Interviewer: What is the target, and where does the binder sit?

Designer: It is the Rho-binding antiterminator from Shewanella, possibly just one domain of it. The binder, a nanobody, is modelled against a helical stretch and neighboring loops. Every structure and binding effect here is a prediction, not a measurement.

Interviewer: Both chains are numbered sequentially, without antibody numbering.

The target is MKQSEEQNILACEYHDYIEIICLYRYNVTITLTDNRLIQGQFHTTGFTTHQQHKYEVIKGFDDNQHPIEVKLTEIVKIDVNNQNAQFSSVRFDL

The starting nanobody is QVQLQESGGGLVQAGGSLRLSCAASGNISSIQLTGWYRQAPGKEREFVAGILSSGFTLYADSVKGRFTISRDNAKNTVYLQMNSLKPEDTAVYYCAVAIPSDDPGEPADIYWGQGTQVTVSS

Co-folded model of the target and the binder:
């Protein structure tokens, strides 16, 4: 229905912002639903399995070069720290 | 591997309109994002507008509601329609494209046009 398509459209726009972040390897700060902050650079999306459930994640490295994965459903906001970026901030309203 | 040809710059009165074009040739199927940037004298280059291969568009806050980016796939050309122009829009405008690197560990390759001057007189 139209409300489902609007939510799906918002989900599609969500992936568009992530594509840009990964394409340019932006240094970003991600605010999570539990208020944690994660800072790093991300290069791709993928899936992770937890208790036999698949979750879509963004994959990258934090500022200490440790590999990290962030579940897309746990993202509240992404702030881009680079200058001359395509955008400076995006909020994920789900 | 990608050539960009910009056109459409010029002199215009404040409140006027101008349309920039960026025609791409070469290995254009690899382009993931086409963007417009601008640089005024003494200032850093700044992002103006972008369009993803998916059709998704983004704008700098300073141009939202006045500028529209669009793509004509048949002509392999991206346009920037600039309306309600202000003197602070005066700058050299650059087209740039981002192409994913063949090496997945590397950021995208960016190709730049030569730039086109836009001058908005008061």
């Amino acid at each position: 229905m139209k409300q489902s398509e609007e939510q799906n459209i918002l989900a599609c726009e969500y992936h568009d912002y992530i594509e840009i972040i990964c394409l340019y390897r932006y240094n970003v700060t991600i605010t999570l639903t539990d208020n944690r902050l994660i800072q790093g650079q991300f290069h791709t999306t993928g899936f992770t399995t937890h208790q036999q459930h698949k979750y879509e994640v963004i994959k990258g490295f934090d500022d200490n070069q440790h590999p990290i994965e962030v579940k897309l459903t746990e993202i509240v906001k992404i702030d881009v720290n680079n200058q001359n970026a395509q955008f400076s901030s995006v909020r994920f309203d789900l | 591997q990608v050539q960009l040809q910009e056109s459409g710059g010029g002199l215009v009165q404040a409140g006027g309109s101008l349309r920039l074009s960026c025609a791409a040739s070469g290995n254009i199927s690899s382009i993931q994002l086409t963007g417009w940037y601008r640089q005024a004298p003494g200032k850093e280059r700044e992002f103006v507008a972008g369009i993803l291969s998916s059709g998704f568009t983004l704008y700098a806050d300073s141009v939202k509601g006045r500028f529209t980016i669009s793509r004509d796939n048949a002509k392999n050309t991206v346009y920037l329609q600039m309306n309600s122009l202000k003197p602070e829009d005066t700058a050299v405008y650059y087209c740039a494209v981002a192409i994913p690197s063949d090496d997945p560990g590397e950021p995208a390759d960016i190709y730049w046009g030569q730039g086109t001057q836009v001058t908005v007189s008061s």

Taking that as the template, what does Gln32Pro + Pro107Leu do?

Designer: It is predicted to destabilize the complex severely. In the template, Gln32 of CDR1 lies against target Leu23, and Pro107 of CDR3 against target Arg25. The new design has no reliable placement. Adding one proline and removing another could disturb either loop.

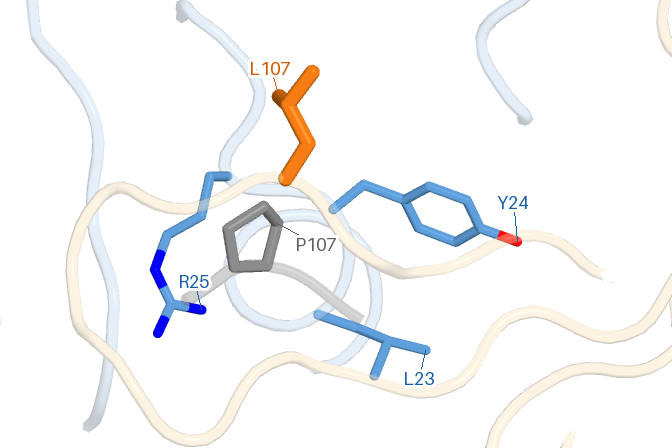
Pro107Leu laid onto the earlier pose near target Leu23, Tyr24 and Arg25, with the old side chain gray, the new one orange and target residues blue. Here and below, any dashes link polar atoms that lie close in one sampled model; the text follows the consensus of the predictions, so the two can differ.

Interviewer: And Phe56Leu + Ile110Phe?

Designer: That ranks far lower, with no trustworthy pose. Phe56 in CDR2 covers target Glu13, Asp16 and Tyr17, while Ile110 in CDR3 meets target Tyr24. Losing the first ring or crowding the second site could be responsible.

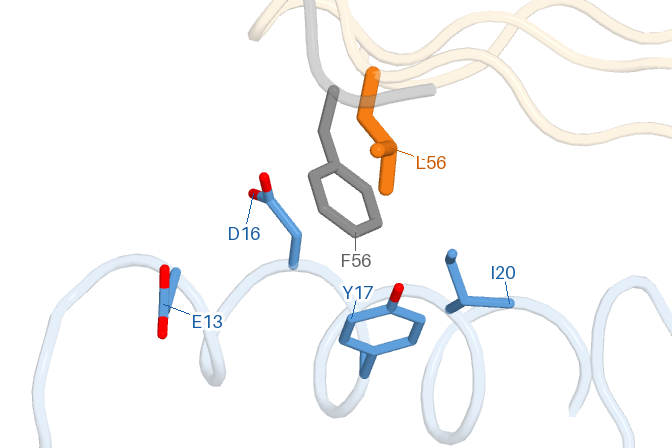
Phe56Leu with target Glu13, Asp16, Tyr17 and Ile20.

Interviewer: What about Leu58Val?

Designer: It is computed to be strongly unfavorable. Leu58 in CDR2 nestles among target Tyr17, Ile20, Gln86 and Phe87. Valine leaves the pose uncertain, perhaps because it is too short to span this largely hydrophobic patch.

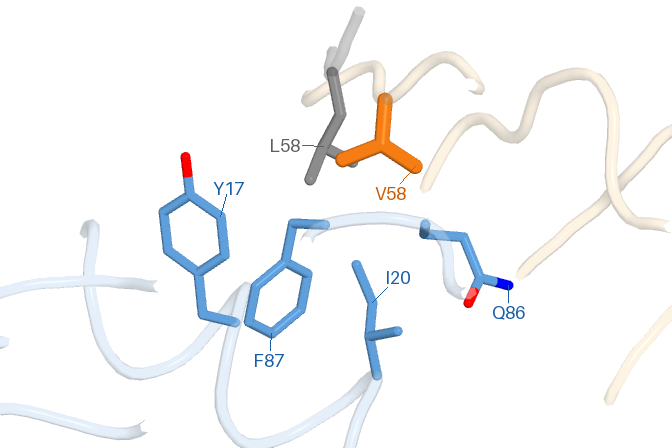
Leu58Val with target Tyr17, Ile20, Gln86 and Phe87.

Interviewer: How does Leu58Ile + Gly105Tyr fare?

Designer: It ranks higher and becomes the template. Ile58 keeps leucine's bulk and its contacts, except with target Ile20. In CDR3, Gly105 only grazes target Arg25, whereas tyrosine reaches target His43 and Phe61. That added aromatic contact is a plausible benefit, though neither substitution is isolated.

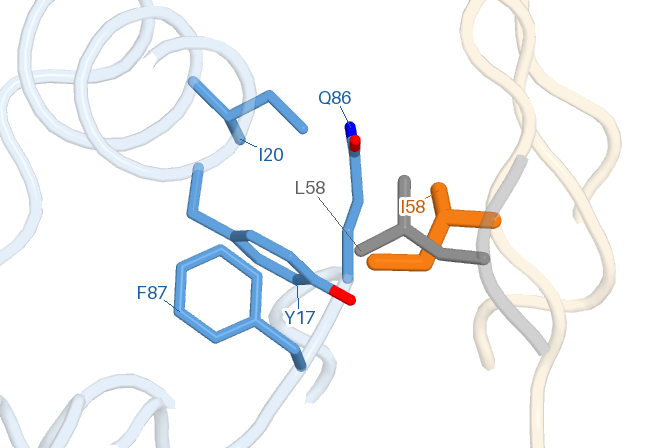
Leu58Ile with target Tyr17, Ile20, Gln86 and Phe87.

Interviewer: What happens with Ile110Leu?

Designer: The substitution is computed to be unfavorable. Both isomers touch target Tyr24, so the contacts offer no explanation. Isoleucine's branching near the backbone may simply fit better.

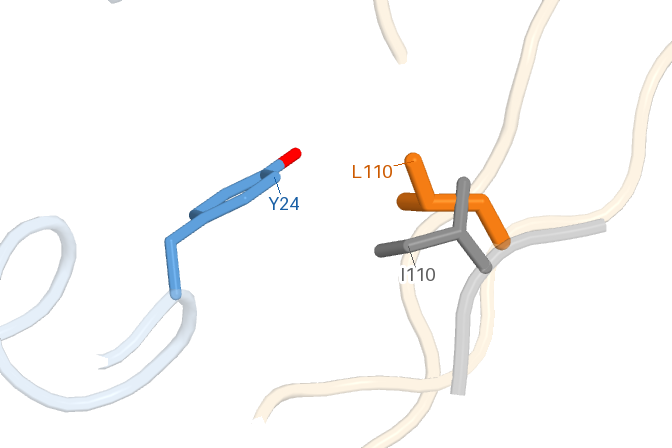
Ile110Leu with target Tyr24.

Interviewer: And Glu106Ala?

Designer: It is predicted to stabilize the complex and is carried forward. In the current template, Glu106 of CDR3 only brushes target Arg25, while Ala106 makes a backbone hydrogen bond to it. A small side chain may let the loop settle, which could matter more than an opposite charge near the arginine.

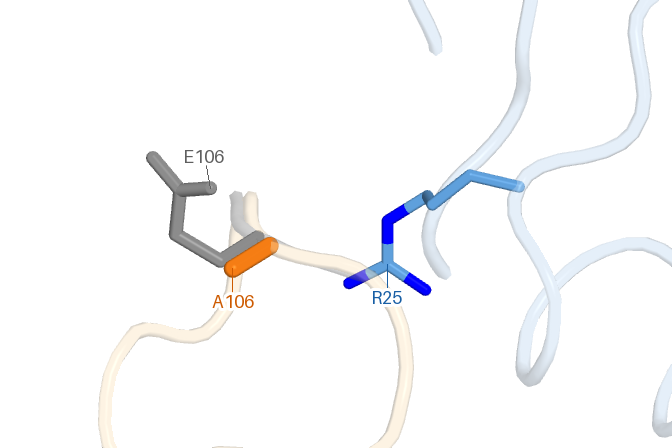
Glu106Ala with target Arg25.

Interviewer: What of Tyr105Met + Ile110Leu?

Designer: This design ranks much lower. Met105 retains the backbone hydrogen bond to target Arg25 and the contacts with His43 and Phe61, and Leu110 still meets target Tyr24. Flexible methionine may replace a flat ring poorly, but Ile110Leu is unfavorable alone on an earlier template, so the cause is uncertain.

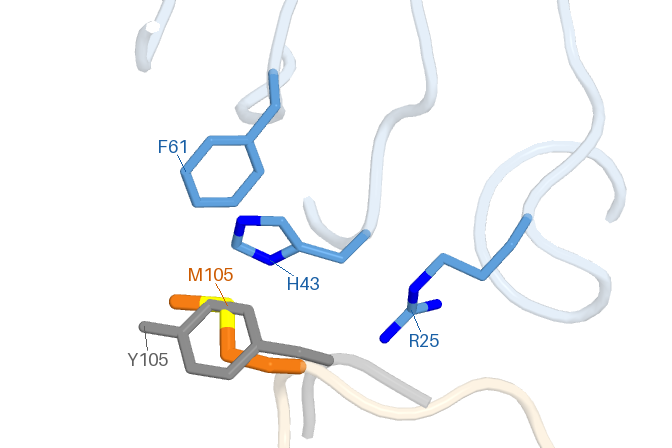
Tyr105Met with target Arg25, His43 and Phe61.

Interviewer: How about Gln32Ala?

Designer: That is computed to be favorable, and it joins the template. Alanine still touches target Leu23, although neighboring binder Leu33 loses contact with target Gln86. The contacts show no obvious gain, but a methyl group may suit a leucine surface better than a long polar side chain does.

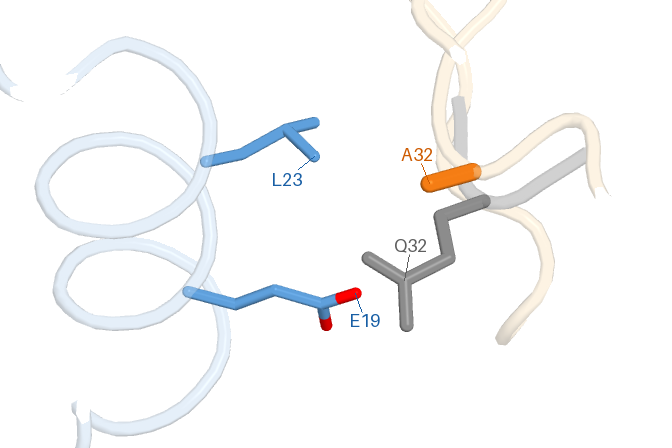
Gln32Ala with target Glu19 and Leu23.

Interviewer: What does Ala106Leu do?

Designer: It is predicted to destabilize the complex. The backbone hydrogen bond to target Arg25 gives way to a glancing contact. Leucine thus resembles glutamate, suggesting that size is the issue here.

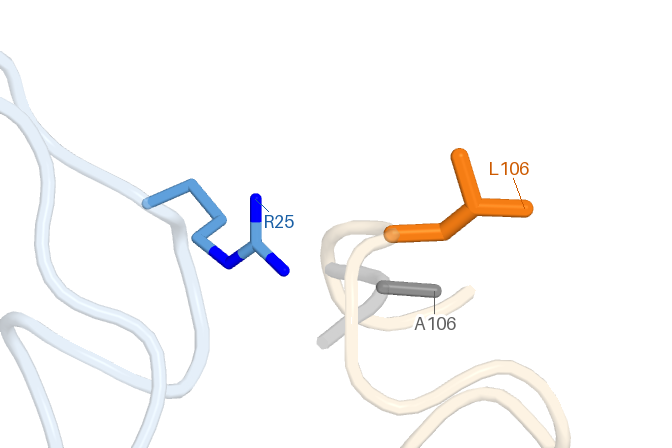
Ala106Leu with target Arg25.

Interviewer: And Pro107Asn?

Designer: It ranks far below the template. Asparagine still lies against target Arg25, but contacts shift elsewhere. Binder Ala98 loses target Tyr24, while binder Leu33 and Ile58 gain target Leu23 and Ile20, respectively. Proline's rigidity may be what holds CDR3 in shape.

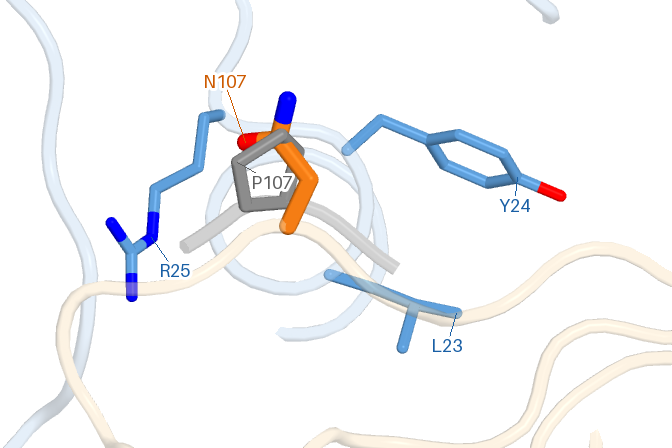
Pro107Asn with target Leu23, Tyr24 and Arg25.

Interviewer: What comes of Phe56Tyr?

Designer: The computed effect is highly unfavorable. Phenylalanine rests against target Glu13, Asp16 and Tyr17, yet adding a hydroxyl leaves no dependable pose. There may be no room for it, or no partner to compensate for burying it.

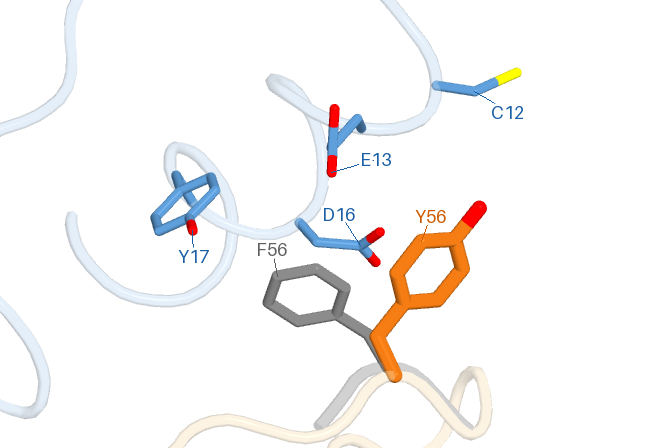
Phe56Tyr laid onto the earlier pose near target Cys12, Glu13, Asp16 and Tyr17.

Interviewer: How does Pro104Leu compare?

Designer: It ranks lower. This CDR3 position keeps its backbone hydrogen bond to target Arg25, and leucine adds contacts with target His43 and Phe61. Binder Asp103 also bonds to Arg25 through its backbone, and binder Ile58 gains target Ile20. However, binder Tyr105 loses His43, so leucine may be competing with it while loosening the loop.

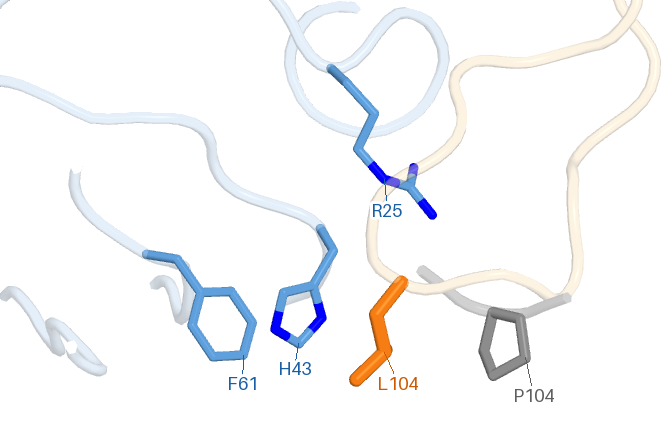
Pro104Leu, with the old binder laid onto the new pose, near target Arg25, His43 and Phe61.

Interviewer: What about Phe56Met?

Designer: Methionine is predicted to destabilize the complex. It keeps target Asp16 and Tyr17 but loses Glu13, and binder Ile58 loses target Tyr17 and Phe87. The phenyl ring may both fill its own site and support its neighbor.

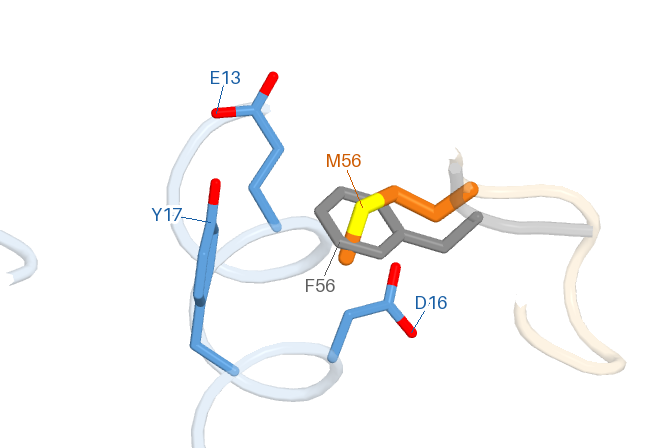
Phe56Met with target Glu13, Asp16 and Tyr17.

Interviewer: And Leu33Ile + Leu52Phe?

Designer: The pair ranks much lower, and its placement is unreliable. Leu33 of CDR1 and Leu52 of CDR2 both touch target Ile20, with Leu52 also reaching Asp16 and Glu19. Altered branching or a bulky ring could upset that shared fit.

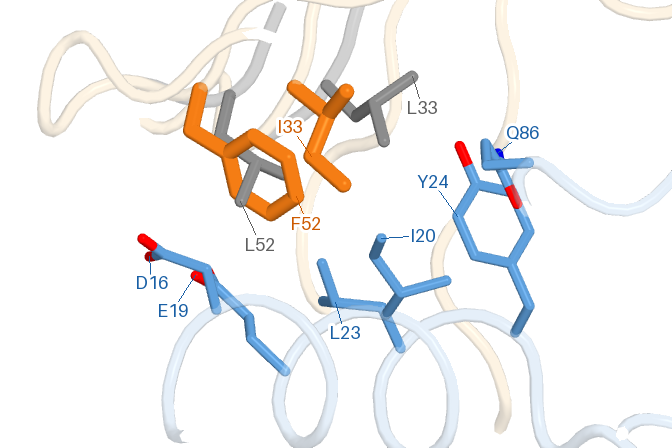
Leu33Ile + Leu52Phe with target Asp16, Glu19, Ile20, Leu23, Tyr24 and Gln86.

Interviewer: What does Leu52Lys do?

Designer: It ranks about level, so the template keeps leucine. Lysine preserves contact with target Asp16 and Ile20, forms salt bridges with Asp16 and Glu19, and hydrogen-bonds to the Asp16 backbone. The cost of pulling charged groups out of water may cancel those gains.

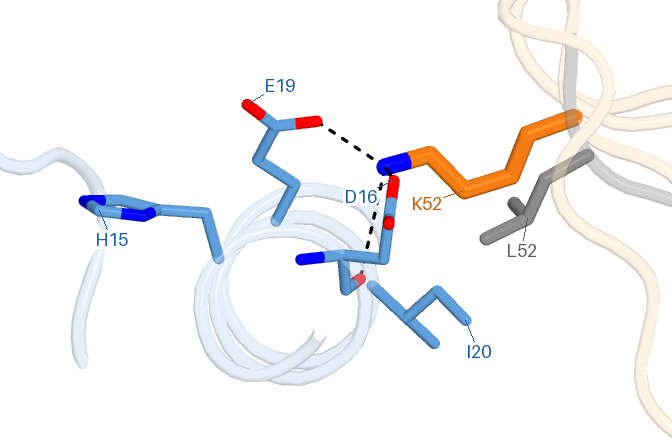
Leu52Lys with target His15, Asp16, Glu19 and Ile20.

Interviewer: And Leu52Arg + Tyr105Phe?

Designer: Together they are predicted to destabilize the complex greatly. Arginine keeps leucine's contacts and adds a salt bridge to target Asp16. Phe105 still meets target His43 and Phe61 but loses the backbone hydrogen bond to Arg25, and binder framework Tyr37 loses its hydrogen bond to target Gln86. Those losses may matter, but cannot be assigned to either substitution.

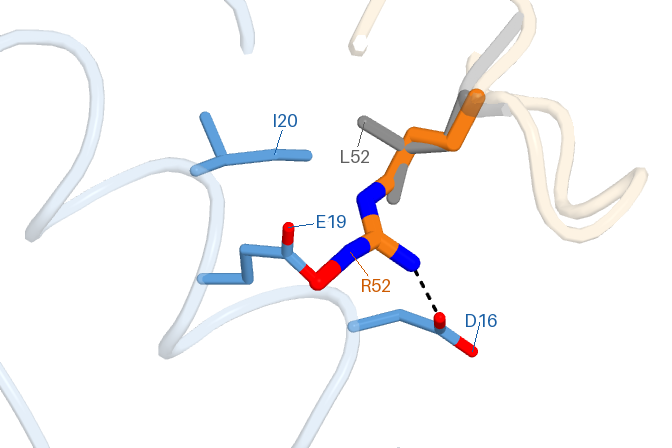
Leu52Arg with target Asp16, Glu19 and Ile20.

Interviewer: Which design comes out on top?

Designer: The one carrying Gln32Ala + Leu58Ile + Gly105Tyr + Glu106Ala. It ranks far higher than the start, and its interface is predicted with confidence.

Its sequence is QVQLQESGGGLVQAGGSLRLSCAASGNISSIALTGWYRQAPGKEREFVAGILSSGFTIYADSVKGRFTISRDNAKNTVYLQMNSLKPEDTAVYYCAVAIPSDDPYAPADIYWGQGTQVTVSS

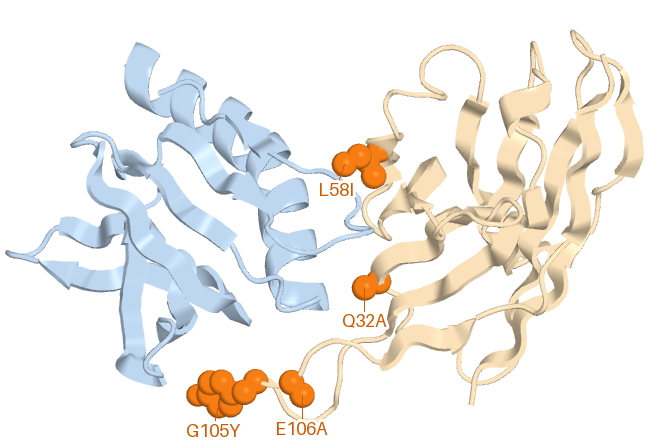
The final complex, with the target pale blue, the binder pale orange and side chains that differ from the start as orange spheres.

Interviewer: So what does this target want from a binder?

Designer: The predictions favor closely fitted, mostly nonpolar side chains along its helical face. That means binder Phe56 against target Tyr17, with Ile58 beside it reaching target Phe87. Binder Leu33 and Leu52 cover target Ile20, though lysine is tolerated at 52. Small Ala32 suits target Leu23, and binder Ile110 suits target Tyr24.

In CDR3, they favor prolines at 104 and 107, a small residue at 106, and tyrosine at 105 against target His43 and Phe61, with the loop's backbone bonding to target Arg25. The top design also retains hydrogen bonds from binder Tyr37 to target Gln86 and binder Ser54 to target Asp16.

They argue against shortening 58, enlarging 106, using leucine at 110, or replacing Phe56 or those prolines. Extra contacts or salt bridges do not by themselves improve predicted binding.